Designing a minibinder against an ABC-three component C-terminal domain

A methionine sat at the heart of this site, its oily side chain presented on a helix among alanines and lysines, with aromatic residues in the loops nearby. It belonged to the target, an ABC-three component systems C-terminal domain-containing protein from Gammaproteobacteria.

Target sequence: MLGNSNKTEQSNIAANNVTGRDDNSTTNNYYQPPLSTSNHDLVLRRLLEEHEKAKQKDADYQKFSDELNNFFKQQTEKNHRDLTQKLLDGNRENLVNVALAAKAKVTMKINKHSFSKSAQEVYTYLLTNIRITFKHTIEARIKSGKFENFDINDLVDEKIIEPFFQEVQGSRLYIDRNELYGLLYLLTGNCHIEWD

The starting minibinder, 83 residues long: GMAETYRAVRRVVAEALAEMEEIMDYGAPPDEARRLLRRLARLAGDNEDNRQLARQLQNYFEEIVALQESLRRQSERARGLPR

In silico complex, binder last:
Amino acid sequence: MLGNSNKTEQSNIAANNVTGRDDNSTTNNYYQPPLSTSNHDLVLRRLLEEHEKAKQKDADYQKFSDELNNFFKQQTEKNHRDLTQKLLDGNRENLVNVALAAKAKVTMKINKHSFSKSAQEVYTYLLTNIRITFKHTIEARIKSGKFENFDINDLVDEKIIEPFFQEVQGSRLYIDRNELYGLLYLLTGNCHIEWD
Amino acid sequence: GMAETYRAVRRVVAEALAEMEEIMDYGAPPDEARRLLRRLARLAGDNEDNRQLARQLQNYFEEIVALQESLRRQSERARGLPR
Repeated sequence: MLGNSNKTEQSNIAANNVTGRDDNSTTNNYYQPPLSTSNHDLVLRRLLEEHEKAKQKDADYQKFSDELNNFFKQQTEKNHRDLTQKLLDGNRENLVNVALAAKAKVTMKINKHSFSKSAQEVYTYLLTNIRITFKHTIEARIKSGKFENFDINDLVDEKIIEPFFQEVQGSRLYIDRNELYGLLYLLTGNCHIEWD
Repeated sequence: GMAETYRAVRRVVAEALAEMEEIMDYGAPPDEARRLLRRLARLAGDNEDNRQLARQLQNYFEEIVALQESLRRQSERARGLPR
């Protein structure tokens, strides 16, 4: 295995809590100091250096899998609505700015890891299964008209956010609950997730 | 060649992401991010994977700009100022 990729985690982000596995900083982030201590700048610069050193052959470096790319393709269906419109139509205007921010932040994080096949696999797994769970569990209740928005919010947290958060704990991607909401909002804007 | 193009693409992507963070977090002007995204589109050329990446980043840029405009309108409503 590439010790220098894990060395990066060992040397700084993984600090002195290094292991050979990639969940060091995630576990410690429930305790660790805020990332605002310049970790963002160091992480970004190091990420760029690590991808440069990895020297992926060909243009594969920039390659999203076909499945992951499908989540970013704009819907070409007739009357496709963007994230803002879908939330407005679902009587969730108070969430529009938070949702846009969460979508944007997770989108940028996915792109920061576009050079990592393991990260792509994690995000593809999450997007696929969040979409399936929403369509099979949440959507029918929304369309029934029998549930208040707070009931739907509780259901989303119970059936989507918390279970997937438990699944990703130990991942070195440090995916938190806000990011899982960001993925749901990405699906809302880019795919057939609706709240009305 | 390809190695040189790859390095250029990676550098522009990183710079664009940093500029987009400044826009989102601090309301910085979008001009530099827009310039970097145009450069990325040119670097992508006929490479479909790089074109897709450029389109993805362009879409996120537009969403961040829209977010900042929405926040600005919200702030203006709270103060009652016409803008």

The binder met the target with its first and third helices. Below, the target's residues are always labelled as such, and all others are the binder's. Every structure and every effect on binding here came from computation, not from an experiment.

1. From what the model said, M to K at position 24 with L to N at position 67 likely diminished binding. In the starting design, M24 on helix 1 lay against target A104 and K105, while L67 on helix 3 touched target N97, L100 and A101. The mutant could not be placed reliably, so its contacts were unknown. Putting polar groups against a largely nonpolar patch was a plausible cause, though neither edit could be blamed alone. The start remained the running best.

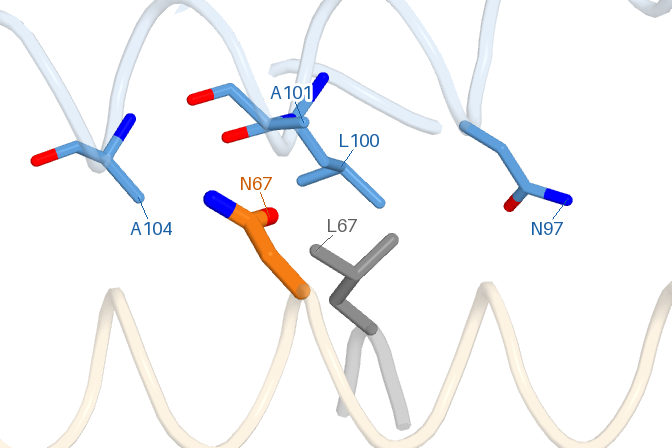
L to N at position 67, overlaid on the earlier pose near target N97, L100 and A101, with the old side chain gray, the new one orange and target residues blue. Throughout, dashed lines are the polar contacts of just the one model drawn; only those that persist from model to model count as bonds in the text.

2. M to F at position 24: a probable large improvement in predicted binding. Phenylalanine kept the methionine's contacts with target A104 and K105 and also reached target A101. Alanines leave room for a neighbor, and a broad, rigid ring probably covered them better than a flexible chain did. Elsewhere, L53 met target F115, while L67 left target A101 and D25 lost its salt bridge to target K105. F24 was carried forward.

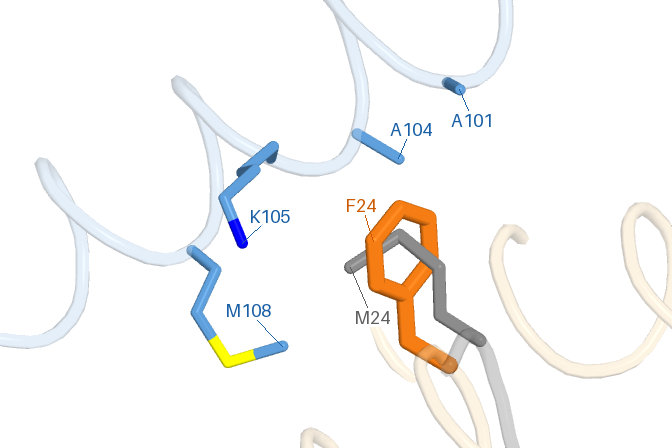
M to F at position 24, beside target A101, A104, K105 and M108.

3. Y to L at position 60, applied to this binder, yielded a tighter predicted binder. The tyrosine, on helix 3, had rested on target A104, T107 and M108 and hydrogen-bonded to the backbone of target A104. Leucine gave up that bond but kept the same neighbors. Meanwhile F24 and I64 gained contact with target M108, and L67 returned to target A101, suggesting that the smaller side chain let the surrounding surfaces close up. L60 joined the running best.

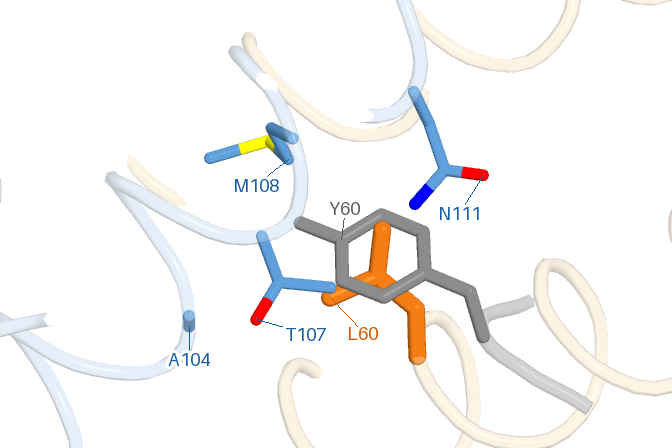
Y to L at position 60, with target A104, T107, M108 and N111.

4. According to the model, L to Y at position 60 with Q to L at position 74 likely weakened binding greatly. The pair undid the previous gain and removed the amide through which Q74 had hydrogen-bonded to target N97. No trustworthy pose emerged, and the cost of the edit at position 74 could not be separated out. Neither edit was kept.

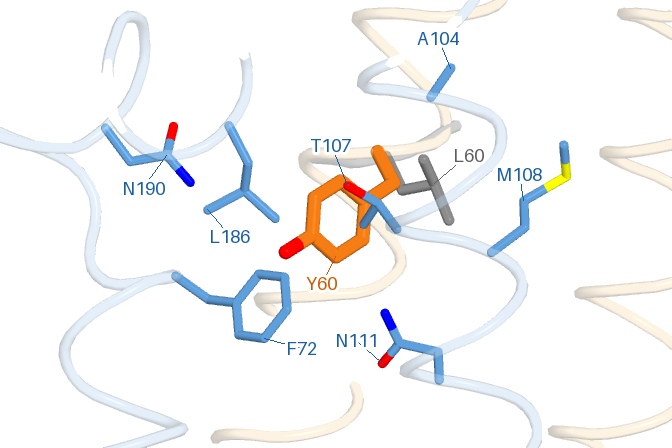
L to Y at position 60, overlaid on the earlier pose among target F72, A104, T107, M108 and N111.

5. Q to T at position 56: a probable wash in the prediction. Both side chains leaned on target F72 from helix 3, so that contact apparently did not need glutamine's length. The running best retained Q56.

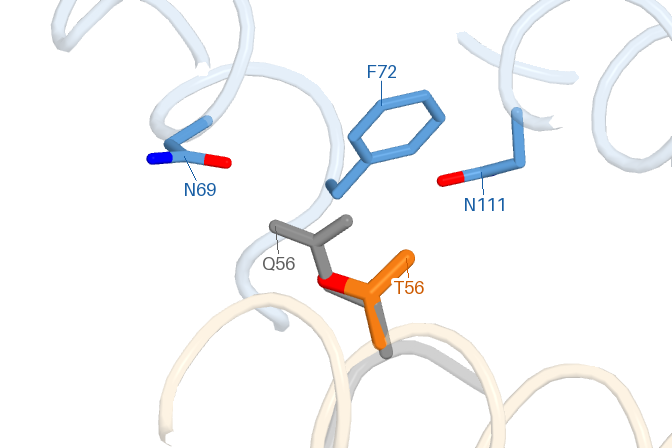
Q to T at position 56, near target N69, F72 and N111.

6. V to W at position 13 yielded a binder predicted to be looser. The valine, on helix 1, had touched target F115, and tryptophan extended to target N111 and S114 as well. However, the binder shifted on the target, and Y6 lost its own contact with target F115. The bulky ring seemed to gain its neighbors at the expense of the wider fit, and V13 stayed.

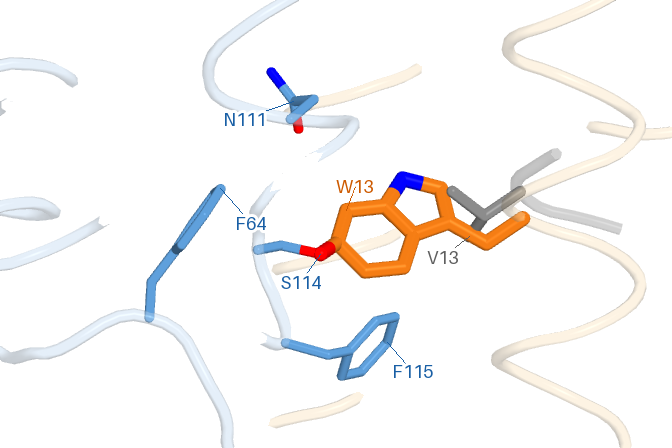
V to W at position 13, with target F64, N111, S114 and F115.

7. From what the model said, L to H at position 60 likely diminished binding. Histidine still sat against target A104, T107 and M108, and it added a hydrogen bond to the backbone of target M108. Hydrogen bonds also appeared from Q52 to target N69 and from Q56 to target N111, but L17 came away from target M108. A polar ring must shed water to enter an interface, and the new bonds may not have repaid that cost and the lost packing. Leucine was retained.

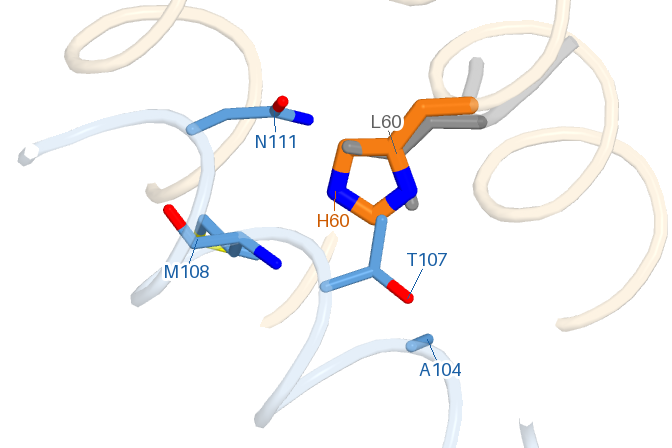
L to H at position 60, beside target A104, T107, M108 and N111.

8. L to V at position 57: a probable impairment of computed binding. Leucine had reached from helix 3 to lie against target N111, which the shorter valine only grazed, and V13 lost touch with target F115. Reach seemed to matter here, and valine's lower preference for helices may have added to the loss. The edit was dropped.

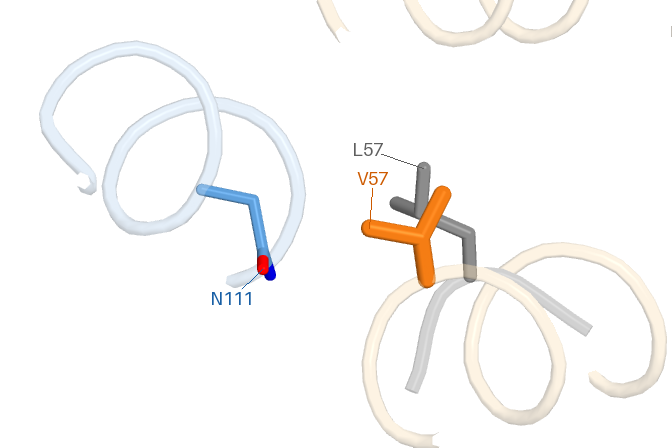
L to V at position 57, next to target N111.

9. V to L at position 13 yielded a binder predicted to match the running best. Leucine met target F115 just as valine had. Taken with the tryptophan mutant, this suggested room for a little extra bulk but no reward for it. V13 stayed.

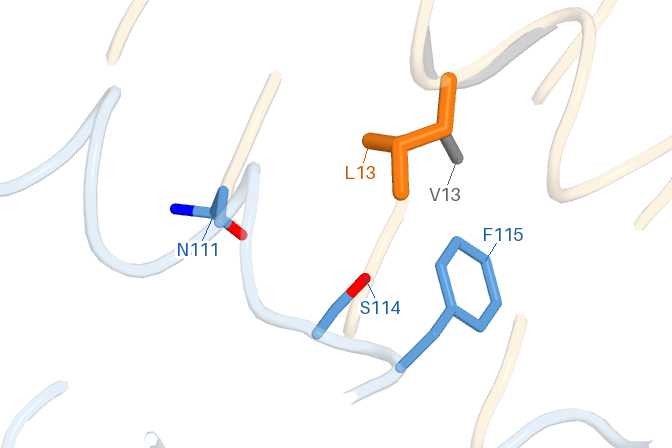
V to L at position 13, near target N111, S114 and F115.

10. By the model's account, Q to V at position 56 with L to M at position 60 likely diminished binding sharply. V56 held on to target F72 and added target F64. M60 kept target T107 and M108 but traded target A104 for target N111, and L17 again lost target M108. The longer, more flexible methionine may have fitted the central patch less well, although this mutant alone could not divide the blame. Both edits were discarded.

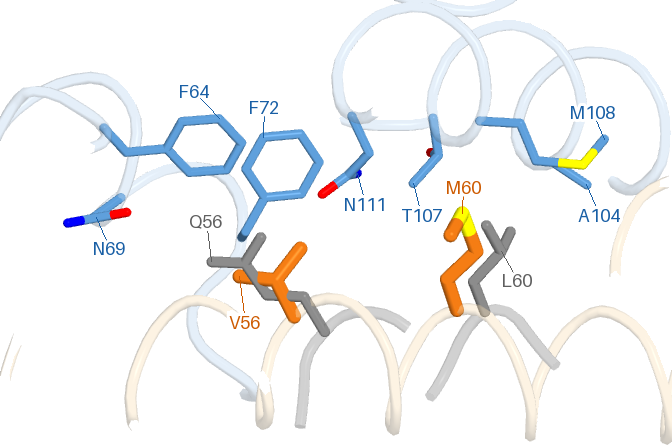
Q to V at position 56 and L to M at position 60, with target F64, F72, A104, T107, M108 and N111.

11. E to L at position 21: a probable impairment in the model. The glutamate, on helix 1, had both lain against target M108 and formed a salt bridge with target K112. Leucine preserved the packing but could not pair with the lysine, and a new contact between V9 and target F115 evidently did not compensate. E21 was kept.

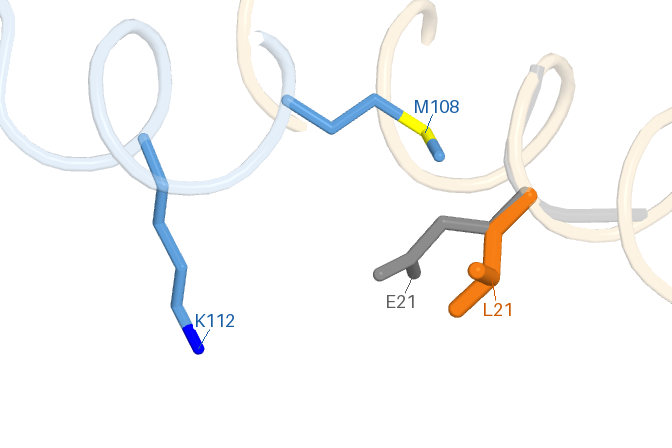
E to L at position 21, beside target M108 and K112.

12. N to Y at position 50 with S to L at position 70 yielded a tighter predicted binder. Both sites were on helix 3. N50 had no consistent partner, whereas Y50 settled against target F64, as did D49 and L53. S70 had only brushed target N97, and L70 made similarly light contact with target N97 and L100. V9 also picked up target F115. The cluster around target F64 offered the more visible explanation, but neither edit was tested alone. Both entered the running best.

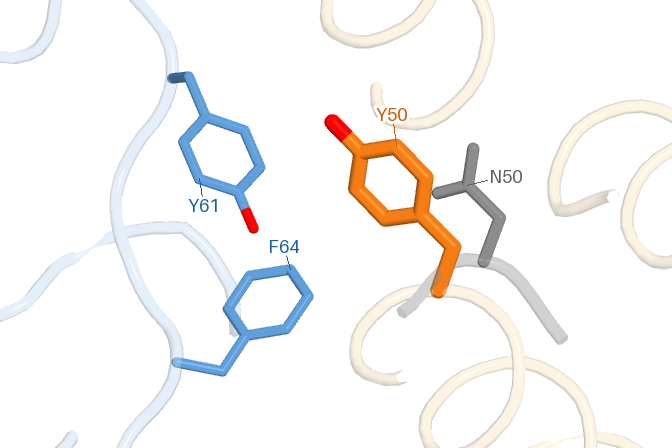
N to Y at position 50, with target Y61 and F64.

13. From what the model said, R to V at position 10 with L to Y at position 60 likely reduced binding a great deal. On helix 1, V10 touched target F115 as the arginine had. Y60 restored its hydrogen bond to the backbone of target A104, but F24 lost target M108. D49 and Y50 both left target F64, with D49 forming a salt bridge to target K103 instead. The result agreed with the earlier preference for leucine at position 60, though V10's share was unknown. The running best was unchanged.

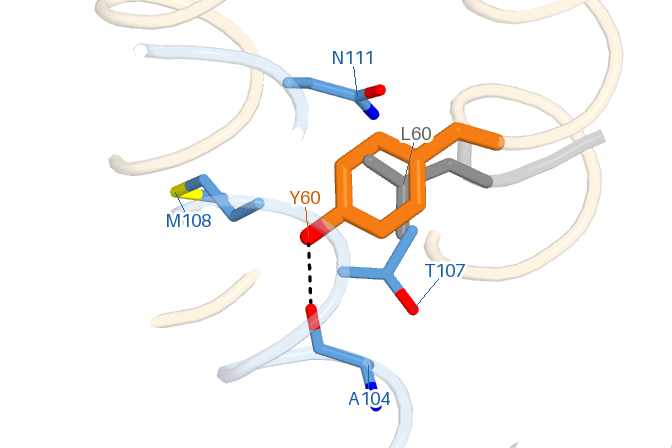
L to Y at position 60, near target A104, T107, M108 and N111.

14. L to T at position 17 with E to W at position 63: a probable large impairment of predicted binding. On helix 1, T17 kept target N111 and K112 but no longer reached target M108. On helix 3, W63 lay against target K103 and A104, replacing the glutamate's salt bridge to that lysine. Q52 lost target N69, L60 lost target A104 and L67 lost target A101, although D25 regained its salt bridge to target K105. Lost packing, lost charge pairing or crowding by tryptophan could each have contributed. Neither edit was carried forward.

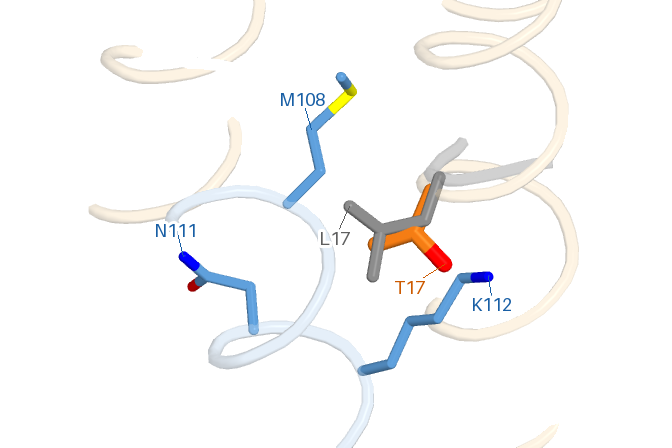
L to T at position 17, with target M108, N111 and K112.

15. Q to V at position 56 yielded a binder computed to be about equivalent to the running best. Valine stayed on target F72 and gave up the hydrogen bond that Q56 by then made to target N111, at no evident cost. This pointed toward M60 as the main problem in mutant 10, although the running best had changed in between. Q56 remained.

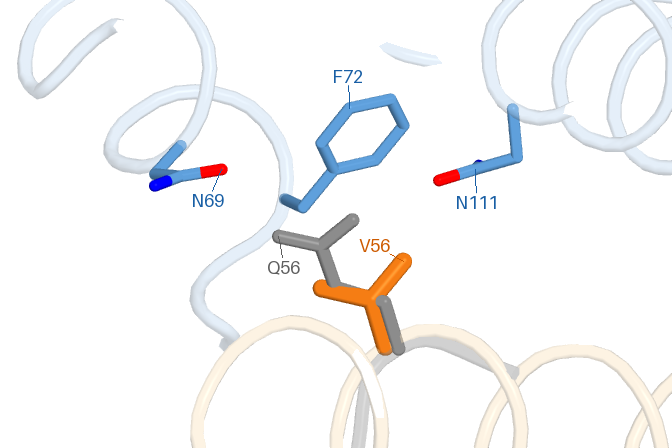
Q to V at position 56, beside target N69, F72 and N111.

The best design overall was mutant 12, which carried M to F at position 24, N to Y at position 50, Y to L at position 60 and S to L at position 70. It was predicted to bind far better than the start, with a confidently modelled interface.

Final sequence: GMAETYRAVRRVVAEALAEMEEIFDYGAPPDEARRLLRRLARLAGDNEDYRQLARQLQNLFEEIVALQELLRRQSERARGLPR

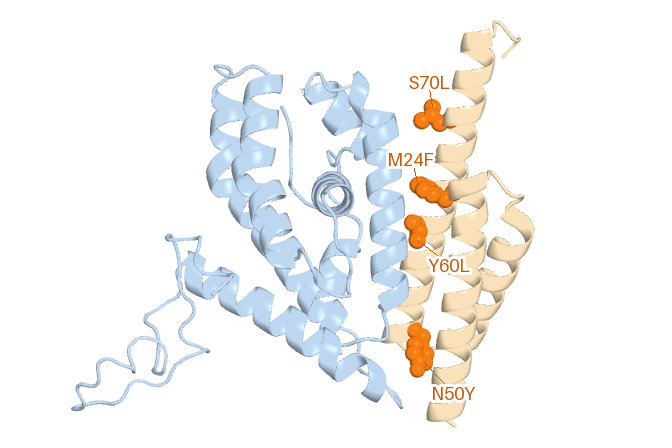
The whole final complex, with the target pale blue, the binder pale orange and the side chains that differ from the start as orange spheres.

Above all, the predictions favored close nonpolar packing along the target helix bearing A101, A104, T107 and M108. That meant an aromatic ring at binder position 24 and a compact leucine at 60, supported by L17, I64 and L67. Beside this patch they preferred leucine's reach at 57, toward target N111, and a glutamate at 21 to pair with target K112. E63 paired similarly with target K103, though its value was never isolated. Tyrosine at 50, against target F64, and leucine at 70 were favored as a pair.

A modest aliphatic side chain sufficed at position 13, facing target F115, and position 56 accepted glutamine, threonine or valine against target F72. The predictions argued against tryptophan at 13, against tyrosine, histidine and probably methionine at 60, and against making positions 24 and 67 polar together. More generally, they disfavored gaining a hydrogen bond at the price of packing around target M108.